# A nanobody against a bacterial PaaI family thioesterase

How does a protein grip a surface that mixes greasy side chains, exposed backbone and scattered charges? This site on a bacterial PaaI family thioesterase spans a strand, the end of a helix and adjoining loops. Covering its hydrophobic parts releases water, but any polar group buried along the way needs a new hydrogen-bonding partner.

Target sequence: MRLLYLGDGEASFEAFPSRKFYNPQQRTHGGYAAALLDSAMGCAIFSRLGKESNFGTIELKVNFVRGIFAETGRLTCTGKVIHFGRRIQTAEARIIDAAGKLYAHGSGTFMVYNE

Starting nanobody: QVQLVESGGGLVQAGDSLRLSCAASGRGVRLQAVAWFRQAPGKEREFVAAIVLLFEITYYADSVRGRFTISKDNAKNTVNLRMNSLKSEDTAIYYCAAARVFREEEVSQLGQYDYWGQGTQVTVSS

A model of the two together, with the target as the first chain:
């Protein structure tokens, strides 16, 4: 997983799916896409916090659009802040490939524990 | 708005080590990355190293990889460049630079960085 962009409530990184993330049906577990989306949203929030703030995910909604396989190759996951309050933040994220195909997207709610 | 101040430069012998520090001051601006550039006499300013502050991800020019280490000191709130095994070719003015927005593909580009220090001289005698 490699950082591509960071700043002003947005973050992007690349990831490469592998078979170690497969479920018993021989495709990536839904948790893999969820983890990428959550990480992108969290990084986007961190870009505005600017310190090692303690915060966590309260709610995550994921829409799975296309199956992800090891052969899918490079994915770009981009997160963007929607609302940045003092205690509560919301963000959205998406996972696309090099051709621009959408694999998953979602939104989440986060909370800062120390200000 | 943001001031960057370098320190730690000086005259050393080839093979010596030296540590540069960059302190940032100012309010209202969140910095995402800090880098060191250097400029030898008669040459263009060139990239040395960078660190993404939040994740402490580091980048190095090939000419310094394995010899130089960029790091963040949270206690002193500085970014440091430790330079080991110095060569005469390392003689330059070293500049601290900082970016409000970080793009990995532009890490070595002057245009990535919004704020610049005045520079500190490093001279390595052979």
């Amino acid at each position: 997983m490699r950082l591509l962009y960071l700043g002003d409530g947005e973050a992007s990184f690349e990831a490469f799916p592998s078979r170690k993330f497969y479920n018993p049906q021989q495709r990536t577990h839904g948790g893999y896409a969820a983890a990428l989306l959550d990480s992108a949203m969290g990084c986007a929030i961190f870009s505005r916090l600017g310190k090692e703030s303690n915060f966590g995910t309260i709610e995550l909604k994921v829409n799975f659009v296309r199956g992800i396989f090891a052969e899918t190759g490079r994915l770009t996951c981009t997160g963007k802040v929607i609302h940045f309050g003092r205690r509560i933040q919301t963000a959205e994220a998406r996972i696309i490939d090099a051709a621009g195909k959408l694999y998953a997207h979602g939104s989440g709610t986060f909370m800062v524990y120390n200000e | 708005q943001v001031q960057l101040v370098e320190s730690g430069g000086g005259l050393v012998q080839a093979g010596d080590s030296l540590r540069l520090s960059c302190a940032a001051s100012g309010r209202g601006v969140r910095l995402q990355a800090v880098a060191w550039f250097r400029q030898a006499p008669g040459k263009e300013r060139e990239f040395v190293a960078a660190i993404v502050l939040l994740f402490e991800i580091t980048y190095y020019a090939d000419s310094v990889r394995g010899r130089f280490t960029i790091s963040k000191d949270n206690a002193k709130n500085t970014v440091n460049l430790r330079m080991n095994s110095l060569k005469s070719e390392d003689t330059a003015i070293y500049y601290c630079a900082a970016a409000r927005v970080f793009r990995e593909e532009e890490v070595s580009q002057l245009g990535q960085y919004d704020y610049w220090g005045q520079g500190t001289q490093v001279t390595v005698s052979s």

Numbering runs sequentially along each chain rather than following an antibody scheme. All structures and outcomes here are computed predictions, untested by experiment.

Initially, the nanobody's CDR3 loop pairs with the target's strand at Leu4 and Leu6, CDR2 covers a hydrophobic patch between strand and helix, and CDR1 reaches the helix end. Each candidate adds substitutions to the baseline, the best design so far, and is compared with it.

## Leu53His and Leu54Phe

For Leu53His with Leu54Phe, the predicted effect on binding is about nil, so the baseline stays. In CDR2, Leu53 only grazes the target's Glu52, whereas histidine rests against its Phe46 and Lys51. Phe54 keeps the target's Phe46 and trades Leu6 for Cys43. The binder's Val52 and Phe55 lose contacts, so gains and losses may cancel.

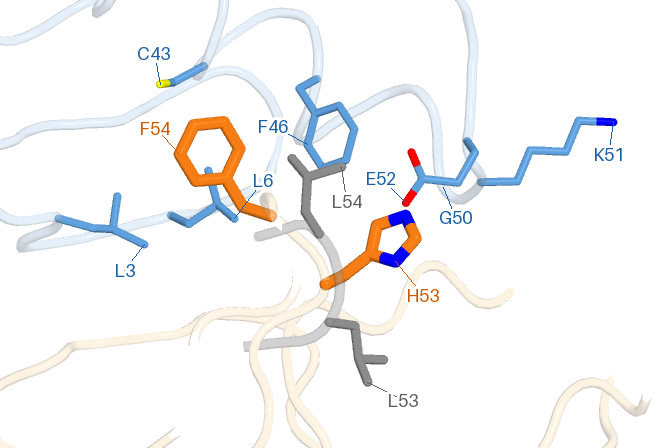
Leu53His and Leu54Phe near the target's Cys43, Phe46 and Lys51, with old side chains gray, new ones orange and target residues blue. Dashes in these pictures mark polar contacts in a single prediction; only those that persist from model to model count as bonds in the text.

## Ile57Ser and Val101Ile

The verdict on Ile57Ser with Val101Ile is sharply reduced predicted binding. In the baseline, CDR2's Ile57 covers the target's Leu3, and CDR3's Val101 meets its Tyr5. Serine offers much less hydrophobic surface, a plausible cost, but the candidate cannot be placed reliably and either substitution could be responsible.

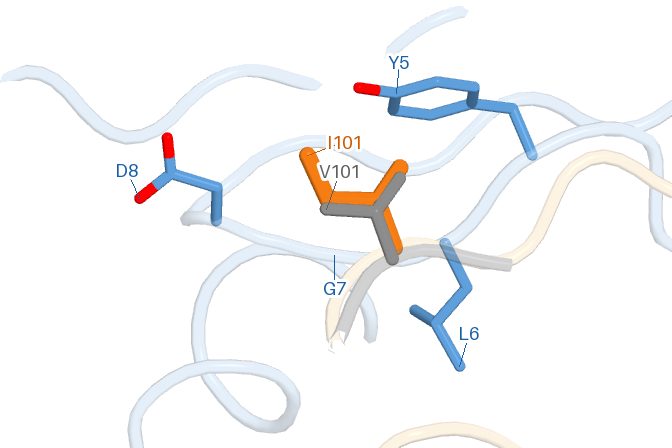
Val101Ile beside the target's Tyr5, Leu6 and Gly7.

## Leu54Ile and Phe102Thr

The Leu54Ile, Phe102Thr candidate is predicted to perform far worse than the baseline. No dependable binding position emerges. The binder's Phe102 normally touches the target's Leu3 and bonds backbone to backbone with Leu6. Threonine lacks the ring, while isoleucine reshapes a side chain facing the target's Leu6 and Phe46; either could spoil the fit.

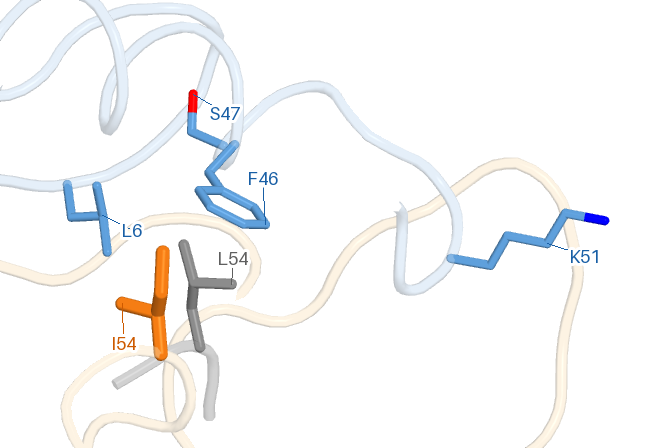
Leu54Ile near the target's Leu6 and Phe46.

## Val101Tyr and Arg103Ser

With Val101Tyr and Arg103Ser in place, predicted binding falls. Both original CDR3 residues lean on the target's Tyr5. Tyr101 extends that contact to Gly7 and Asp8, but Ser103 only brushes the strand. Arginine's long stem may provide cover that serine cannot.

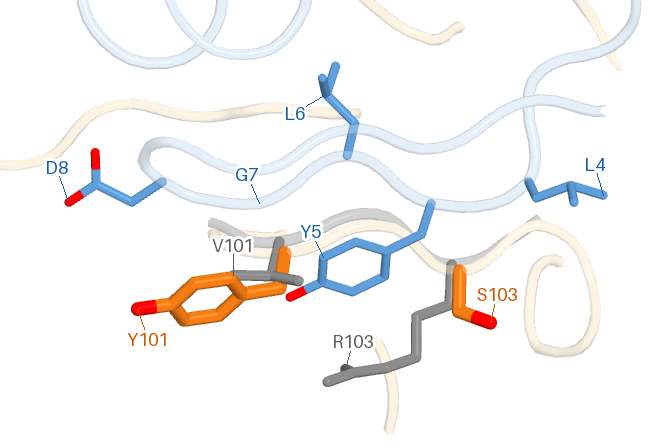
Val101Tyr and Arg103Ser along the target's Leu4 to Asp8.

## Arg30Leu and Phe55Ser

With Arg30Leu and Phe55Ser, the computed affinity falls steeply, and the candidate's placement is uncertain. CDR1's Arg30 hydrogen-bonds to the backbone of the target's Arg48 and Leu49, which a leucine side chain cannot do. Serine also removes the CDR2 ring lying against the target's Leu6 and Cys43. The two costs cannot be separated.

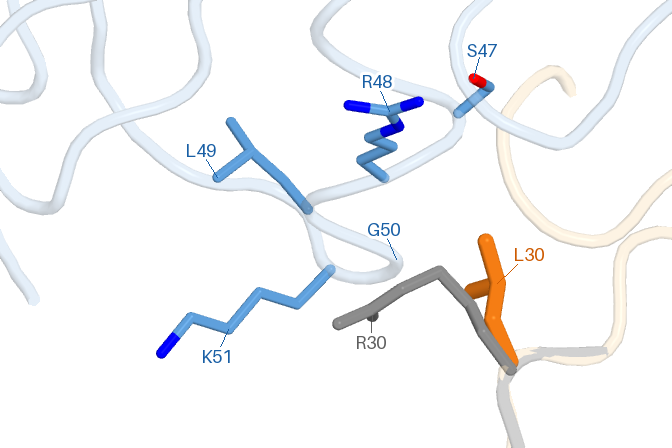
Arg30Leu, overlaid on the baseline's pose, near the target's Arg48, Leu49 and Gly50.

## Val101Thr and Glu104Tyr

The effect of Val101Thr and Glu104Tyr on modelled binding is favorable, and both enter the baseline. Threonine, close to valine in shape, still meets the target's Tyr5. Tyr104 gives up glutamate's salt bridge to the target's Arg2 and lies against that residue instead, keeping the backbone bond to Leu4. An exposed salt bridge competes with water, so a ring may offer more, although Thr101 could also contribute.

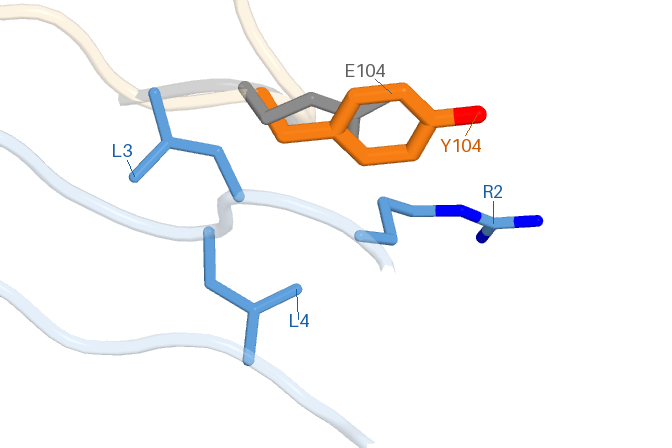
Glu104Tyr beside the target's Arg2 and Leu4.

## Ala33Thr

For Ala33Thr, the predicted effect on binding is favorable, and it is carried forward. Neither side chain at this CDR1 position steadily touches the target. Elsewhere, the binder's Leu54 gains the target's Gly50 and Phe102 gains Leu4, while the binder's Arg30 and Gln32 shed contacts. Threonine may adjust how the loops sit, but the contacts do not establish why it helps.

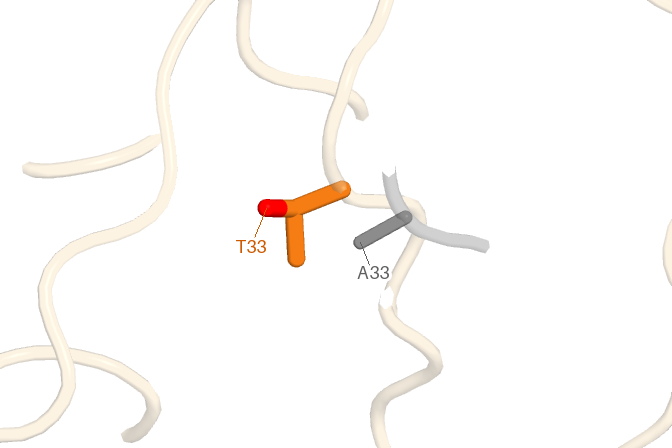
Ala33Thr, with no target residue close enough to be drawn.

## Val29Ile, Gln32Phe and Tyr104Glu

The verdict on Val29Ile, Gln32Phe and Tyr104Glu is greatly reduced predicted binding. The nanobody shifts on the target. Its residue 29 remains out of steady contact, and Phe32 loses glutamine's contact with the target's Leu6. Glu104 restores the salt bridge to the target's Arg2, but the binder's Arg30 and Leu54 lose contacts. A bulky ring at 32 may unsettle the arrangement, though it is not tested alone.

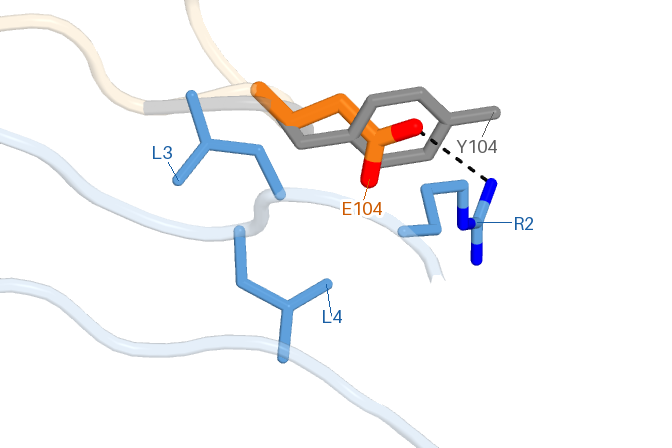
Tyr104Glu beside the target's Arg2 and Leu4.

## Leu54Glu and Phe102Ser

The Leu54Glu, Phe102Ser candidate performs far worse than the baseline in the prediction, with no trustworthy bound arrangement. Glutamate would put negative charge near the carbonyls at the target's helix end, probably a poor match. Serine removes the ring that now spans the target's Leu3, Leu4 and Tyr5. Either could explain the drop.

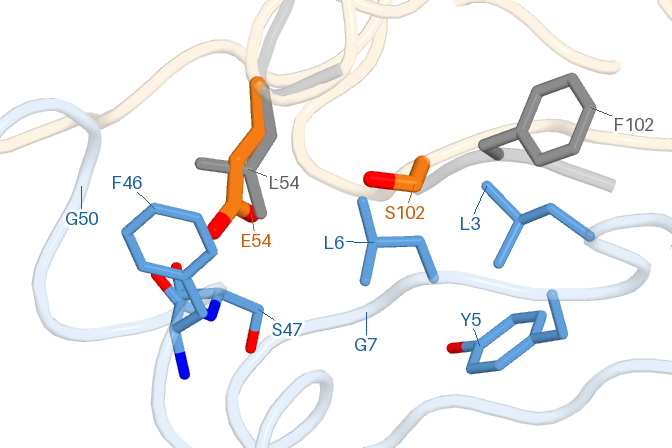
Leu54Glu and Phe102Ser, overlaid on the baseline's pose, near the target's Leu3, Leu6 and Phe46.

## Gly28Thr, Val29Ile and Leu54Arg

With Gly28Thr, Val29Ile and Leu54Arg in place, predicted binding rises, and all three join the baseline. In CDR1, Thr28 makes no steady contact and Ile29 just skims the target's Leu49 and Gly50. Arg54 gives up leucine's contact with the target's Leu6 but hydrogen-bonds to the backbone of Phe46, Ser47 and Leu49, while the binder's Arg30 releases the target's Arg48.

The last turn of a helix has unpaired carbonyls that suit a positively charged hydrogen-bond donor. That makes Arg54 the likeliest contributor, without proving it.

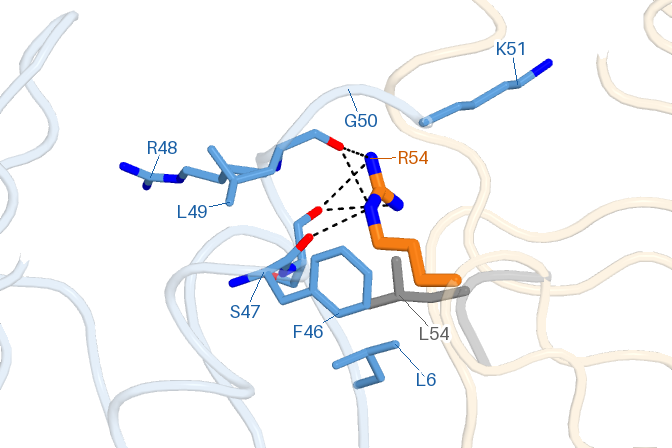
Leu54Arg beside the target's Phe46, Ser47 and Leu49.

## Phe55Thr, Arg103Lys and Tyr104Leu

With Phe55Thr, Arg103Lys and Tyr104Leu, expected affinity drops sharply, and no position on the target is convincing. The binder's Phe55 now bridges the target's Leu3, Leu6, Cys43 and Phe46, a patch threonine is probably too small to cover. Changes to the side chains facing the target's Tyr5 and Arg2 may add to the loss.

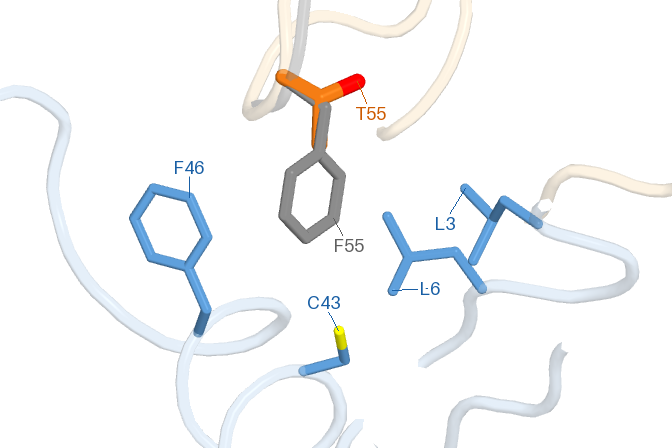
Phe55Thr, overlaid on the baseline's pose, near the target's Leu3, Leu6, Cys43 and Phe46.

## Gln32His and Tyr104Glu

The effect of Gln32His and Tyr104Glu on computed binding is strongly detrimental. His32 keeps glutamine's bond to the backbone of the target's Ser47 and gains contact with Gly7, but the binder's Arg54 loses its hold on Ser47. Glu104 again forms the salt bridge to the target's Arg2. Histidine may crowd Arg54, yet the contacts do not clearly explain so large a drop.

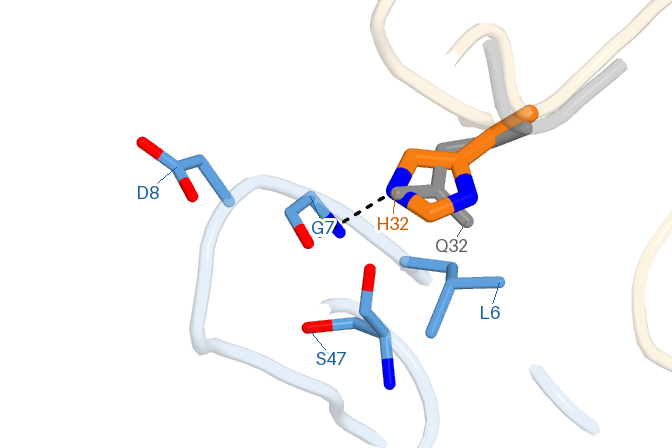
Gln32His near the target's Leu6, Gly7 and Ser47.

## Thr28Gly, Arg54Leu and Thr101Val

For Thr28Gly, Arg54Leu and Thr101Val, the predicted effect on binding is unfavorable. All three restore starting residues. Gly28 makes no steady contact, and Val101 touches the target's Tyr5 and Gly7. Leu54 regains the target's Leu6 but forfeits arginine's backbone bonds, a loss that the return of the binder's Arg30 to the target's Arg48 may not repay.

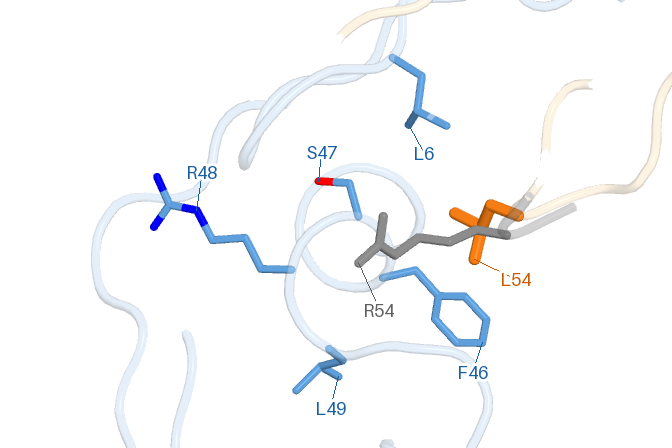
Arg54Leu near the target's Leu6, Phe46, Ser47 and Leu49.

## Phe55Trp

The verdict on Phe55Trp is reduced predicted binding. Tryptophan keeps the target's Leu6, Cys43 and Phe46 but loses Leu3. The binder's Arg54 also loses its bond to the target's Ser47, although Arg30 gains backbone bonds nearby. This lone substitution suggests that the patch fits phenylalanine better than a larger ring.

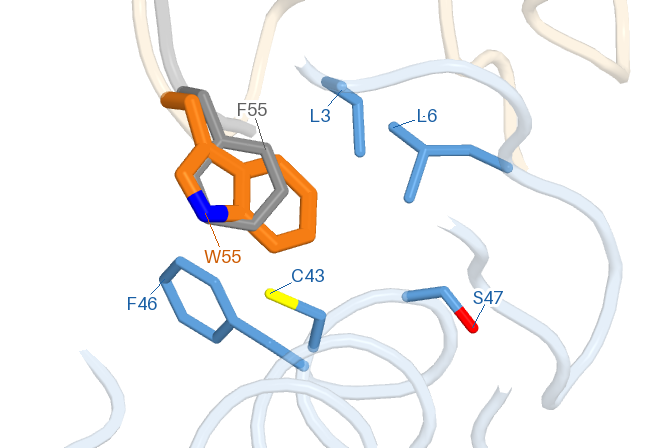
Phe55Trp among the target's Leu3, Leu6, Cys43 and Phe46.

## Thr101Asn and Tyr104Arg

The Thr101Asn, Tyr104Arg candidate is predicted to perform on par with the baseline, which stays. Asn101 adds a hydrogen bond to the target's Tyr5. Arg104 loses the hydrogen bond tyrosine makes to the target's Arg2 and brings like charges together, yet keeps the packing and the backbone bond to Leu4. Either the effects offset, or charge matters little here.

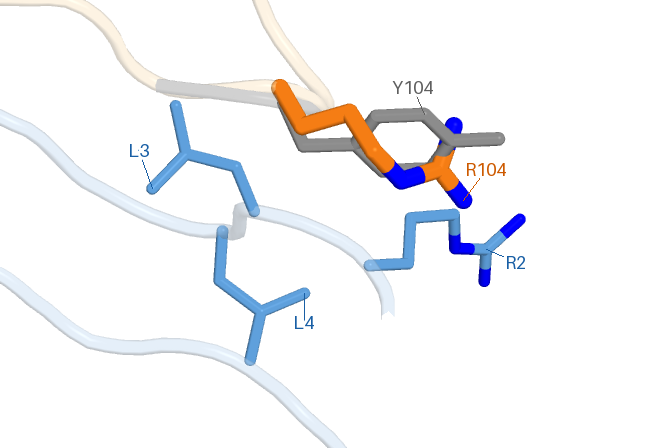
Tyr104Arg beside the target's Arg2 and Leu4.

## Arg54Leu and Tyr104Leu

With Arg54Leu and Tyr104Leu in place, modelled binding falls. Leu104 still rests against the target's Arg2 and Leu4 but cannot hydrogen-bond through its side chain. Leu54 again forfeits the helix-end bonds, and the binder's Lys72 sits near the target's like-charged Lys51. Both candidates that undo Arg54 fare worse, which supports its role, though neither isolates it.

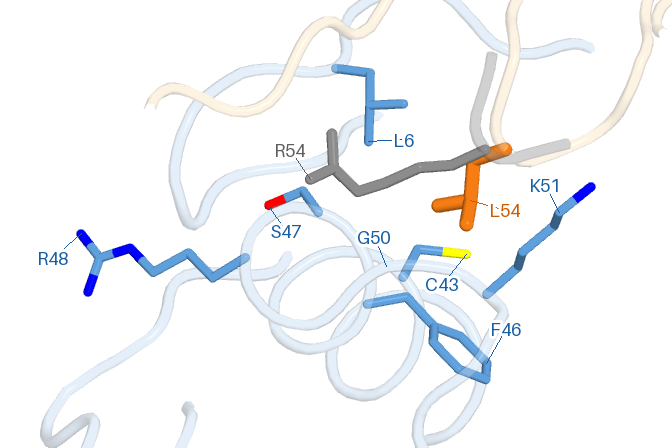
Arg54Leu near the target's Leu6, Phe46 and Ser47.

## Arg30Tyr and Arg103Tyr

With Arg30Tyr and Arg103Tyr, predicted affinity falls. In this baseline, the binder's Arg30 forms a salt bridge with the target's Asp8, whereas Tyr30 finds no steady partner. Tyr103 meets the target's Tyr5 as arginine does, so the lost bridge is the more evident cost.

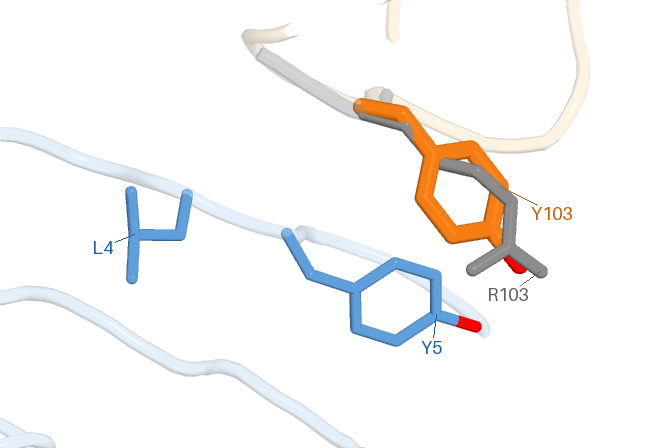
Arg103Tyr beside the target's Leu4 and Tyr5.

## The resulting design

The best design carries Gly28Thr, Val29Ile, Ala33Thr, Leu54Arg, Val101Thr and Glu104Tyr. It is predicted to bind far better than the starting nanobody, with a confidently modelled interface.

Final sequence: QVQLVESGGGLVQAGDSLRLSCAASGRTIRLQTVAWFRQAPGKEREFVAAIVLRFEITYYADSVRGRFTISKDNAKNTVNLRMNSLKSEDTAIYYCAAARTFRYEEVSQLGQYDYWGQGTQVTVSS

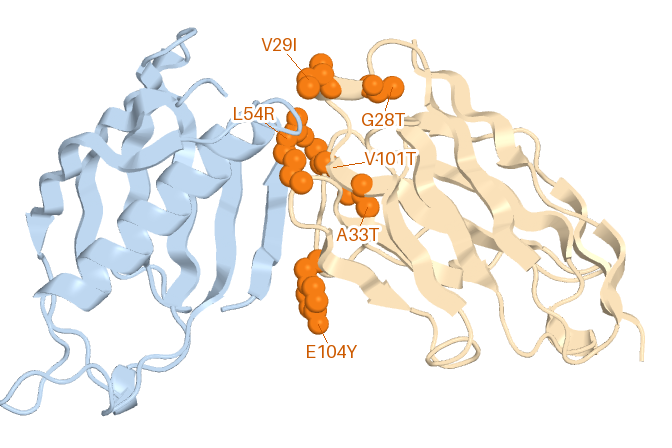
The final complex, with the target pale blue, the binder pale orange and side chains that differ from the start as orange spheres.

## What the predictions favor

Along the target's strand, the predictions favor CDR3 backbone pairing with Leu4 and Leu6. The binder's Phe102 supplies hydrophobic cover, while Thr101 and the long Arg103 rest against the target's Tyr5. Tyrosine at binder position 104 suits the target's Arg2, where a negative charge appears unnecessary.

Between strand and helix, they favor the binder's Phe55, with Ile57 covering the target's Leu3. At the helix end, they favor hydrogen-bond donors, the binder's Arg54 and Gln32. Its Arg30 pairs with the target's Asp8, and Thr33 seems to help indirectly.

The predictions argue against tryptophan at binder position 55 and, less certainly because these substitutions come in combination, against small polar residues at 55, 57, 102 or 103, rings at 32, glutamate at 54 and removing the charge at 30.